The target is a DUF4087 domain-containing protein: MAQNTAVPSTSRAAPLENRCGWFHNPTPGNATLTDRDGEWVISTQGGASAEGDWPVFTDAQWKKTNGHYGHGCACMKVVVDRSEQRVLRIASATAKPLKACREDRALPRP

The starting antibody Fv, numbered sequentially along each chain, is: VH: QVQLQQPGTELVNPGASLKMSCKTSGYFNTDPTYHWVKQTPGQGLEWIGAIQPFLGSASYSQKFKGKATLTTDTSSSTAYMQLSSLTSEDSAVYYCARIENDAMAYWGQGTSVTVSS VL: QIVLTQSPSSLAVSVGEKVTLSCKSSQSLFLEDENKNVLAWYQQKSGRSPKLLLHWASTRESGVPDRFTGSGSGTDFTLTISSVKAEDLAVYYCQQGLELPLTFGGGTKLEIK

Computed backbone of the complex, before any changes:
């Protein structure tokens, strides 16, 4: 499990990237964004969590897989750590229709 | 069957903050997200925001960013909305609601907020 | 954001008359993969909270009388009350649940002569 030891320069100076794909929250405290470049860790239970707010989904935009937990399609403006494939900060997030990710051939199945 | 309990009336001074509650009873296997809606007399309904208690995520209408803050206490099945820096423009009825089948199937009775002059 | 425009803004009818209320959306509310329109209709009587009448444009909630029917798809939706009763005095709102922010129409006030 990767630990973010806080690199202040990445929080302040690093560019925002717009990343779109599957936002997964399959279990408490665990969240990832899977886009065409792979899986980006947002939060791990007992580990580091990205700064900023997670995307919020309507019922129409969310597929439940485990009680209230599940996945949706989102575009997020983020600061990432590429070496650990982790999201450090979420500046903004927009929920998208599930269809947008389902029809994107660059994305895996959720 | 889900019921949402809200306090009925709040009288507050301008410039103050107000935290109002929405308590769920009878909840089973429905979308746990709380939605908040403002209604002024003679006006339509305005969505304020929503909070999902288990994910901890909240979203706000642009108009209410900086005005409203949504929190939850999952142990008591209660959602809260705090309104800050109150003015007469904030006098309204505030509803909490919960969604089933993509619609607000459950509504609280509403909290009538009056900001005195 | 998705804008919902309701018409008329108000009307007055006699008991037994047919009423047709319009709700038009600035964007399609139809989900092809789910084969549903994410539009709800609410009734609000004076001094009370809104009551859900229909979800998915045309599906009646339990206990809602058969005289209330919803129709339409995509951007154009209609709530029809086939034979108005005195207790139908209310404001009627449509609402889209497709994307945030959730939005409501401006309402139609129905009065009974």

Every structure and binding outcome described here comes from computation, and none has been measured in an experiment.

## Candidate 1: light position 100

If the light Leu100Arg variant were built, would it beat the starting design at binding the target? Probably not; it is predicted to fall far short. Light Leu100, in CDR-L3, rests against target Val56 and Thr58, whereas the arginine variant cannot be placed with confidence. A long, charged side chain presumably suits this small, largely nonpolar patch poorly. The starting design remains the running best.

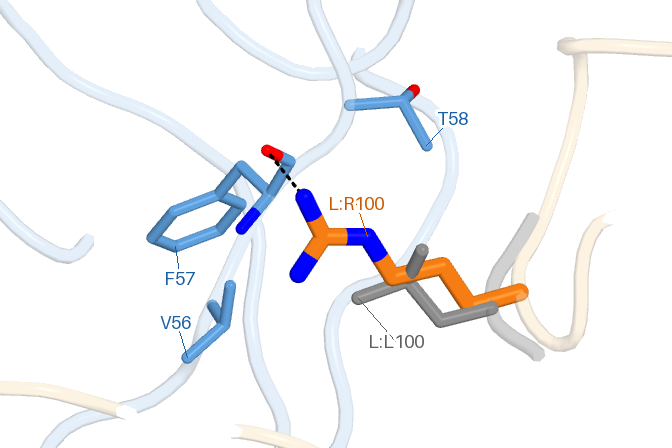
Light Leu100Arg beside target Val56, Phe57 and Thr58, with the old side chain gray, the new one orange and target residues blue. Each close-up shows one of several predicted models, with close polar atoms joined by dashes; a bond that most other predictions lack is treated as absent in the text.

## Candidate 2: light position 100

Will the target be bound less tightly after light Leu100Ser? Yes, far less tightly, according to the prediction. Leucine's contacts with target Val56 and Thr58 give way to an uncertain binding arrangement. Serine is small and polar, and probably cannot cover the surface that leucine does, so leucine stays.

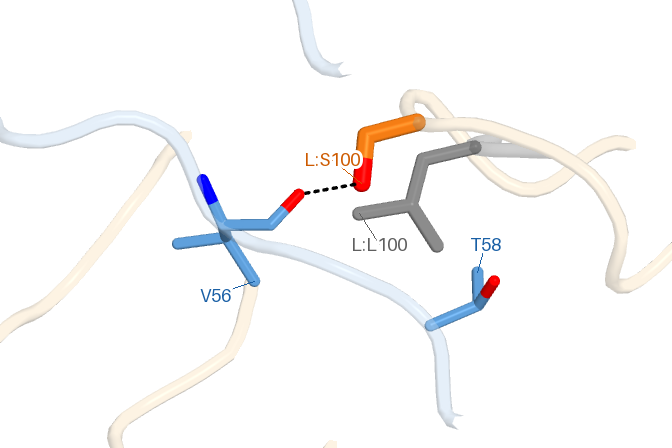
Light Leu100Ser with target Val56 and Thr58.

## Candidate 3: heavy position 30

Does heavy Thr30Asp make the antibody less effective at binding the target? No, it is predicted to be more effective. In CDR-H1, threonine only grazes target Lys64 and His68, while the aspartate residue forms a hydrogen bond from its backbone to His68. Since that bond uses the main chain, the gain may reflect how the loop settles more than the added charge. The mutation is carried forward.

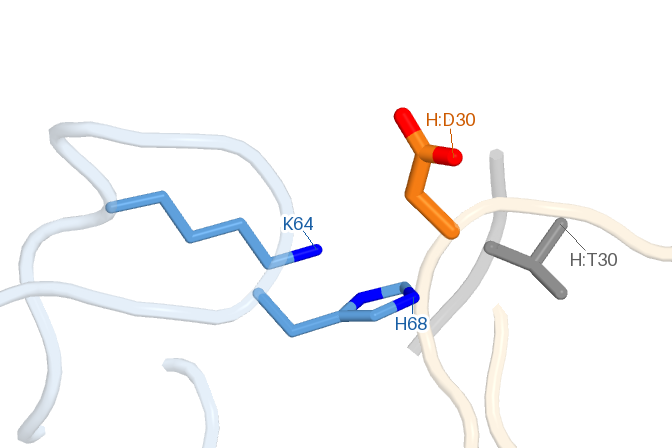
Heavy Thr30Asp with target Lys64 and His68.

## Candidate 4: light position 100

Is binding lower or higher after light Leu100Lys? It is computed to be much lower than for the running best. Leucine lies against target Val56 and Thr58, but lysine yields no reliable placement. As with arginine, the likely difficulty is putting a flexible, charged group where a nonpolar one fits.

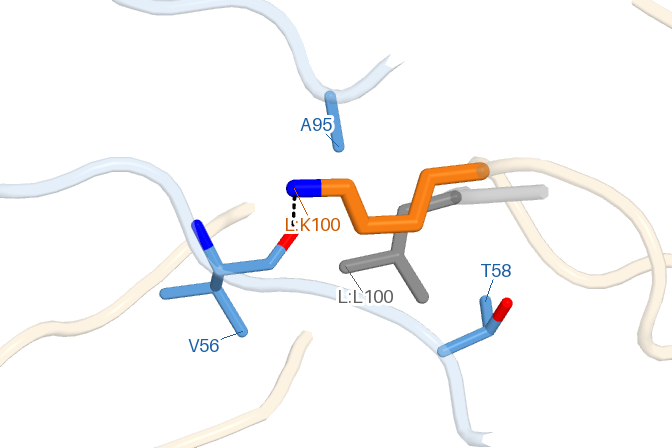
Light Leu100Lys with target Val56, Thr58 and Ala95.

## Candidate 5: heavy position 54

Would heavy Phe54Val be preferred over the running best for engaging the target? No; neither is predicted to bind better. The CDR-H2 phenylalanine leans on target His68, and valine touches both His68 and Tyr69. An aromatic ring therefore seems unnecessary here, but with nothing gained, phenylalanine is retained.

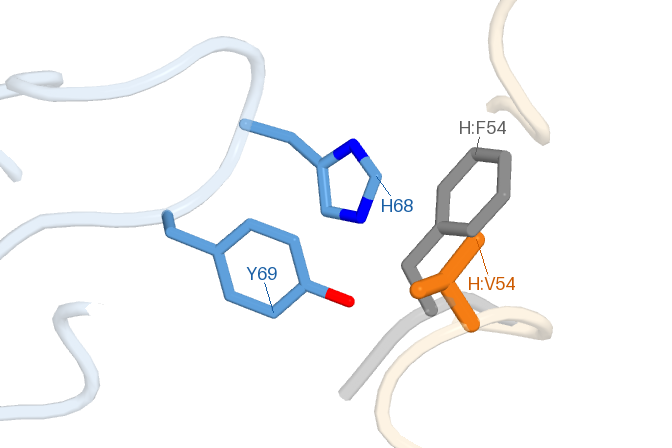
Heavy Phe54Val with target His68 and Tyr69.

## Candidate 6: light position 100

What does light Leu100Ser do to affinity now that heavy Asp30 is in place? It sharply lowers predicted affinity, as before. Once more, no dependable arrangement replaces leucine's contacts with target Val56 and Thr58. The improvement in the heavy chain apparently cannot make up for this loss in the light chain.

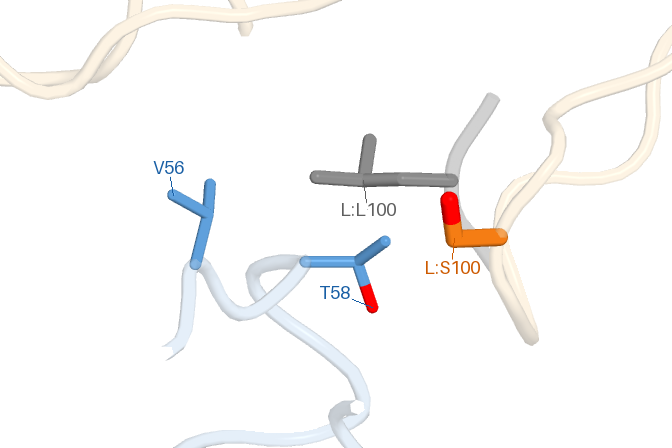
Light Leu100Ser shown beside target Val56 and Thr58.

## Candidate 7: heavy position 52

Assuming the heavy Gln52Phe variant were built, would it outdo the running best? Probably not; its modelled binding is far weaker. This CDR-H2 glutamine has no consistent contact with the target, while phenylalanine reaches target Val56. The new contact does not explain the loss, although the bulky ring might disturb nearby antibody loops. Glutamine stays.

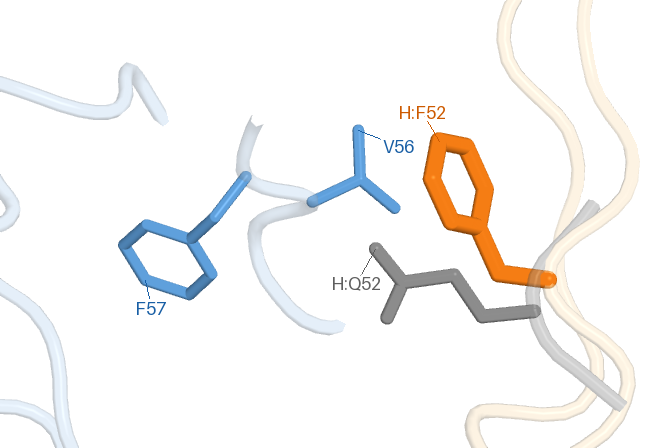
Heavy Gln52Phe with target Val56 and Phe57.

## Candidate 8: light position 31

Will the target be held less tightly after light Leu31Phe? Yes, the expected hold is much weaker than that of the running best. Light Leu31, in CDR-L1, sits against Ala60 in a target helix, and with phenylalanine the binding geometry becomes uncertain. The rigid ring may be too large for this space.

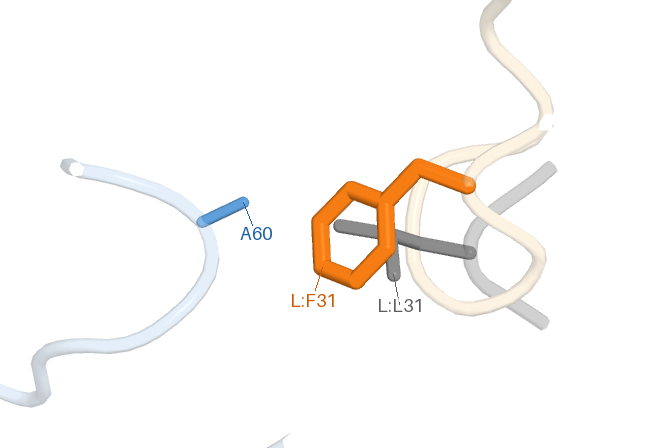
Light Leu31Phe with target Ala60.

## Candidate 9: light position 100

Does light Leu100Ile leave the antibody less effective at binding? Yes, it is predicted to be far less effective than the running best. Isoleucine still meets target Val56 and Thr58, and heavy Asp102 even gains a hydrogen bond to the backbone of target Ala60, so the contacts do not account for the drop. Isoleucine branches closer to the main chain, which suggests that this site needs leucine's shape as well as its nonpolar character.

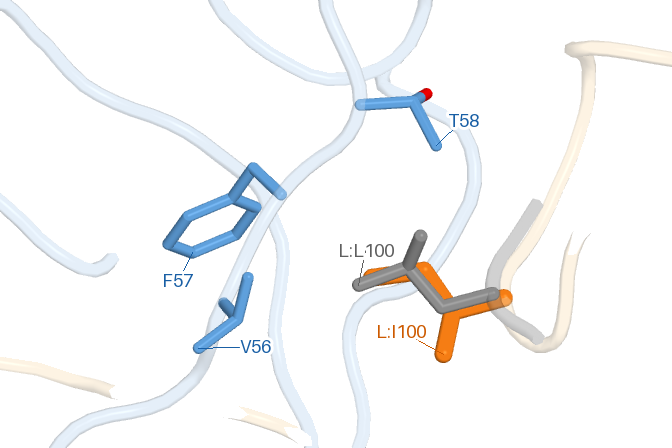
Light Leu100Ile with target Val56, Phe57 and Thr58.

## Candidate 10: heavy position 54

Is binding lower or higher after heavy Phe54Leu? Neither; the prediction is essentially level with the running best. Leucine only brushes target His68, where phenylalanine makes fuller contact. Heavy Pro32 also loses touch with that histidine, while heavy Asp31 is no longer near the like charge of target Asp59. These changes may offset one another or simply matter little, and phenylalanine stays.

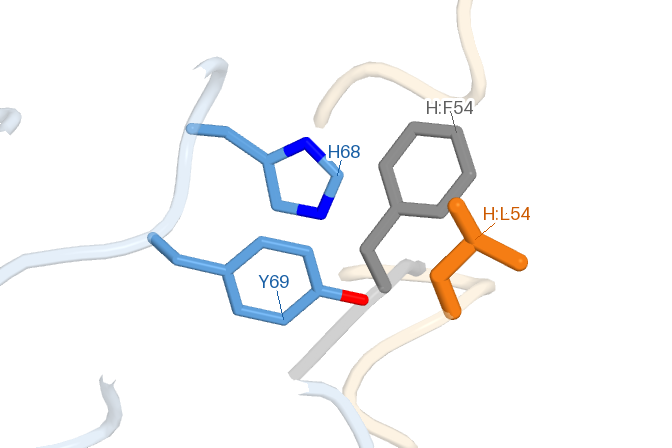
Heavy Phe54Leu with target His68 and Tyr69.

## Candidate 11: heavy position 58

Would heavy Ala58Tyr be preferred for engaging the target? No, the running best is predicted to bind better. This CDR-H2 alanine has only a glancing contact with target Val56, and the much larger tyrosine merely skims target Asp53 and Val56. Heavy Phe54 gains a backbone hydrogen bond to target Tyr69, so the contacts leave the decline unexplained. The added bulk may be awkward for the loop.

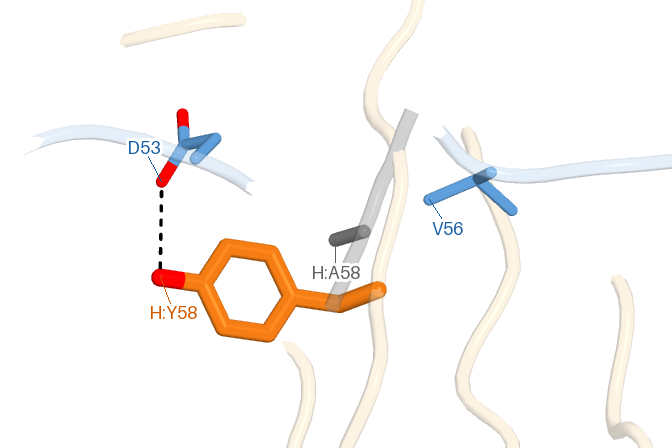
Heavy Ala58Tyr with target Asp53 and Val56.

## Candidate 12: light position 31

What does light Leu31Ile do to affinity for the target? It leaves predicted affinity about unchanged. Isoleucine rests on target Ala60 as leucine does. The swap that is so costly at light position 100 is tolerated here, suggesting that size matters more than branching beside this alanine. The running best keeps leucine.

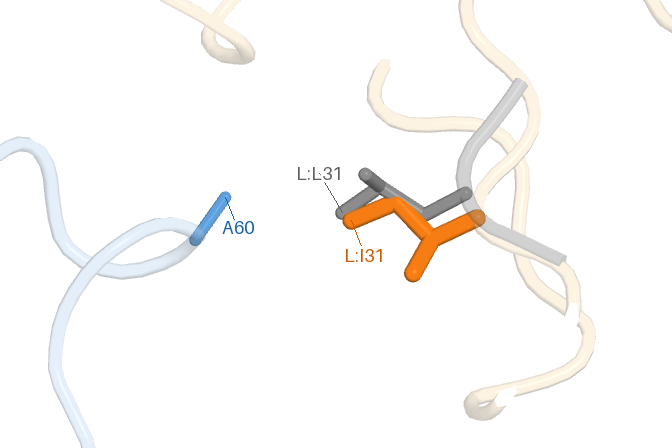
Light Leu31Ile with target Ala60.

## Candidate 13: heavy position 55

If the heavy Leu55Met variant were made, would it beat the running best at binding? Most likely yes, according to the prediction. In CDR-H2, leucine contacts target Asn25 and Tyr69, whereas methionine lies against target Trp54 and Trp62. Its flexible, sulfur-containing side chain often suits aromatic rings, which may explain a gain that comes even as heavy Asp30 loses its backbone hydrogen bond to target His68. Methionine joins the running best.

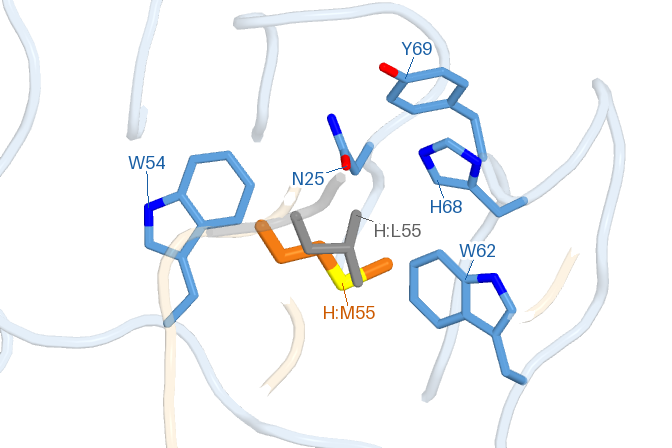
Heavy Leu55Met with target Asn25, Trp54, Trp62, His68 and Tyr69.

## Candidate 14: heavy position 102

Will the target be bound less tightly after heavy Asp102Ser? No, it is expected to be bound more tightly. The CDR-H3 aspartate forms a hydrogen bond to the backbone of target Ala60, but also sits near the negative charge of target Asp59. Serine is neutral, and its backbone forms a hydrogen bond with that same Asp59. Relief of charge repulsion is a plausible reason for the gain, and the mutation is kept.

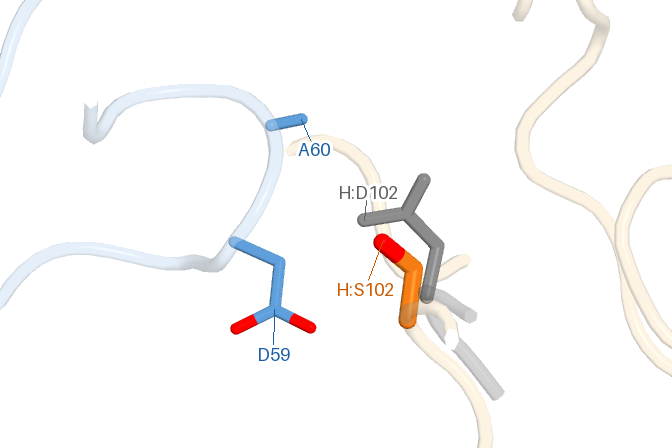
Heavy Asp102Ser with target Asp59 and Ala60.

## Candidate 15: heavy position 32

Does heavy Pro32Ala render the antibody less effective at binding? No; it is computed to be about as effective as the running best. The CDR-H1 proline touches target His68, while alanine has no lasting target contact. Neighboring heavy Asp31 takes up contact with the histidine and is no longer close to target Asp59, which may compensate. Proline is retained.

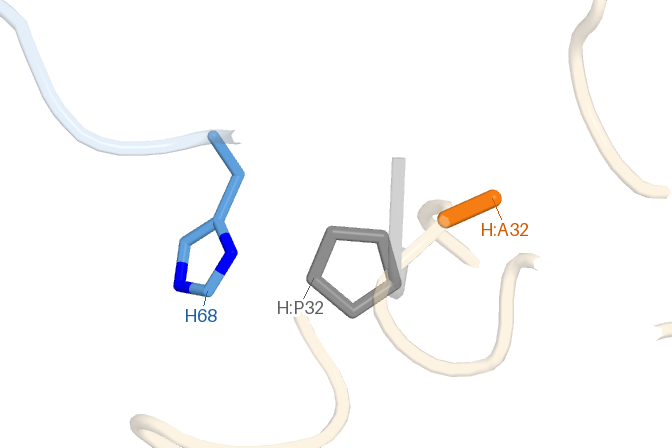
Heavy Pro32Ala with target His68.

## Candidate 16: heavy position 29

Is binding lower or higher after heavy Asn29Ser? Neither; modelled binding is essentially the same. This CDR-H1 position makes no persistent contact with the target as either residue, so exchanging one small polar side chain for another probably has little to act on. The running best is unchanged.

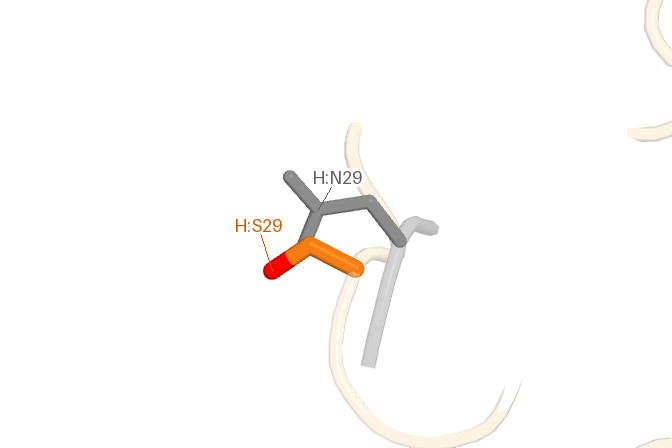
Heavy Asn29Ser, with no target residue near enough to be drawn.

## Candidate 17: light position 31

Would light Leu31Asn be preferred over the running best? No; the two are predicted to bind about equally. Asparagine keeps the contact with target Ala60 and adds a hydrogen bond to its backbone. Light Asp33 gains a contact with target Leu98, but light Glu32 comes near the like charge of target Glu103, possibly cancelling any benefit. A polar residue of roughly leucine's size seems acceptable here, though it is not adopted.

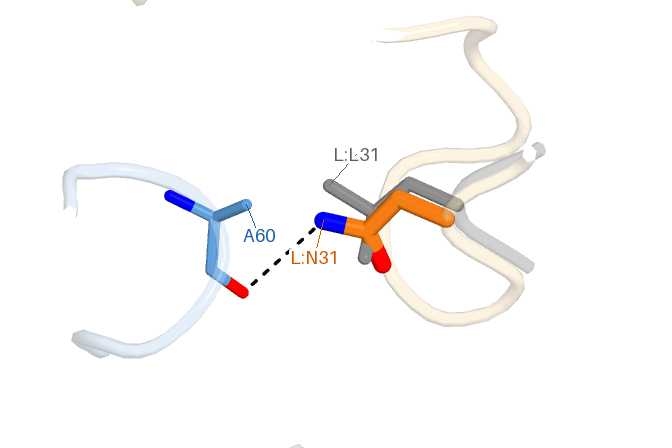
Light Leu31Asn with target Ala60.

## Candidate 18: heavy position 30

What does heavy Asp30Ala do to affinity? It leaves computed affinity about where it is. In the running best, heavy Asp30 now forms a salt bridge with target Lys64; alanine gives that up and makes a backbone hydrogen bond to target His68. The charge thus appears dispensable, and the earlier gain may owe more to replacing the branched threonine. Aspartate stays.

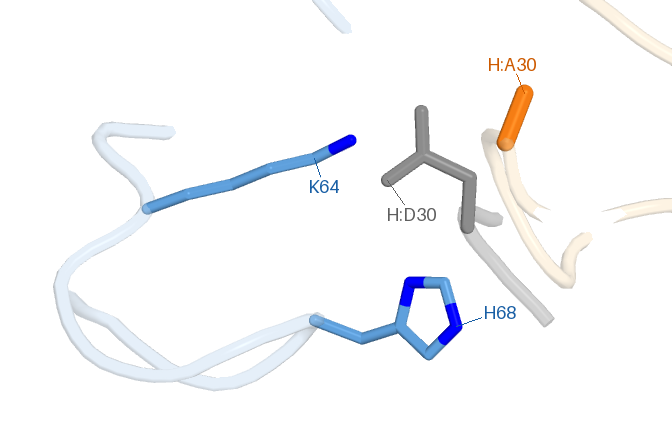
Heavy Asp30Ala with target Lys64 and His68.

## What does this target want from a binder?

The best design overall carries heavy Thr30Asp + Leu55Met + Asp102Ser. Its interface is confidently modelled, and it is predicted to bind far better than the starting design.

Its sequence is: VH: QVQLQQPGTELVNPGASLKMSCKTSGYFNDDPTYHWVKQTPGQGLEWIGAIQPFMGSASYSQKFKGKATLTTDTSSSTAYMQLSSLTSEDSAVYYCARIENSAMAYWGQGTSVTVSS VL: QIVLTQSPSSLAVSVGEKVTLSCKSSQSLFLEDENKNVLAWYQQKSGRSPKLLLHWASTRESGVPDRFTGSGSGTDFTLTISSVKAEDLAVYYCQQGLELPLTFGGGTKLEIK

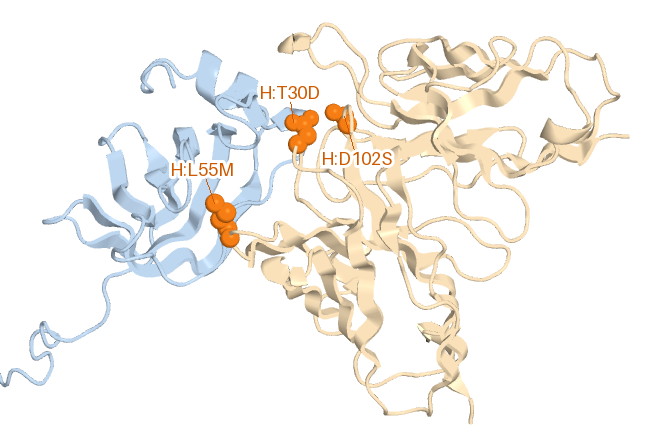
The whole final complex, with the target pale blue, the binder pale orange and side chains that differ from the start as orange spheres.

The predictions favor a close fit along the target stretch from Trp54 to Ala60. Light position 100, against target Val56 and Thr58, calls for leucine over every alternative tried. Beside it, heavy Ser59 touches target Val56 and the backbone of light Leu98 bonds to target Thr58. Light Glu32 and Asp33 form salt bridges with target Lys99 and Arg102, respectively. These four supporting residues are never mutated, so their importance is untested.

In the heavy chain, the predictions prefer methionine at position 55 against target Trp54, neutral serine at 102 beside target Asp59, and aspartate over threonine at 30 near target Lys64, where alanine does about as well as aspartate. There is more freedom around target His68, since heavy position 54 accepts phenylalanine, valine or leucine, and heavy 32 accepts proline or alanine. Light position 31 suits a medium-sized side chain, polar or not.

For predicted binding, the things to avoid are replacing light Leu100, placing a negative charge at heavy 102, and introducing large aromatic rings at light 31, heavy 52 or heavy 58.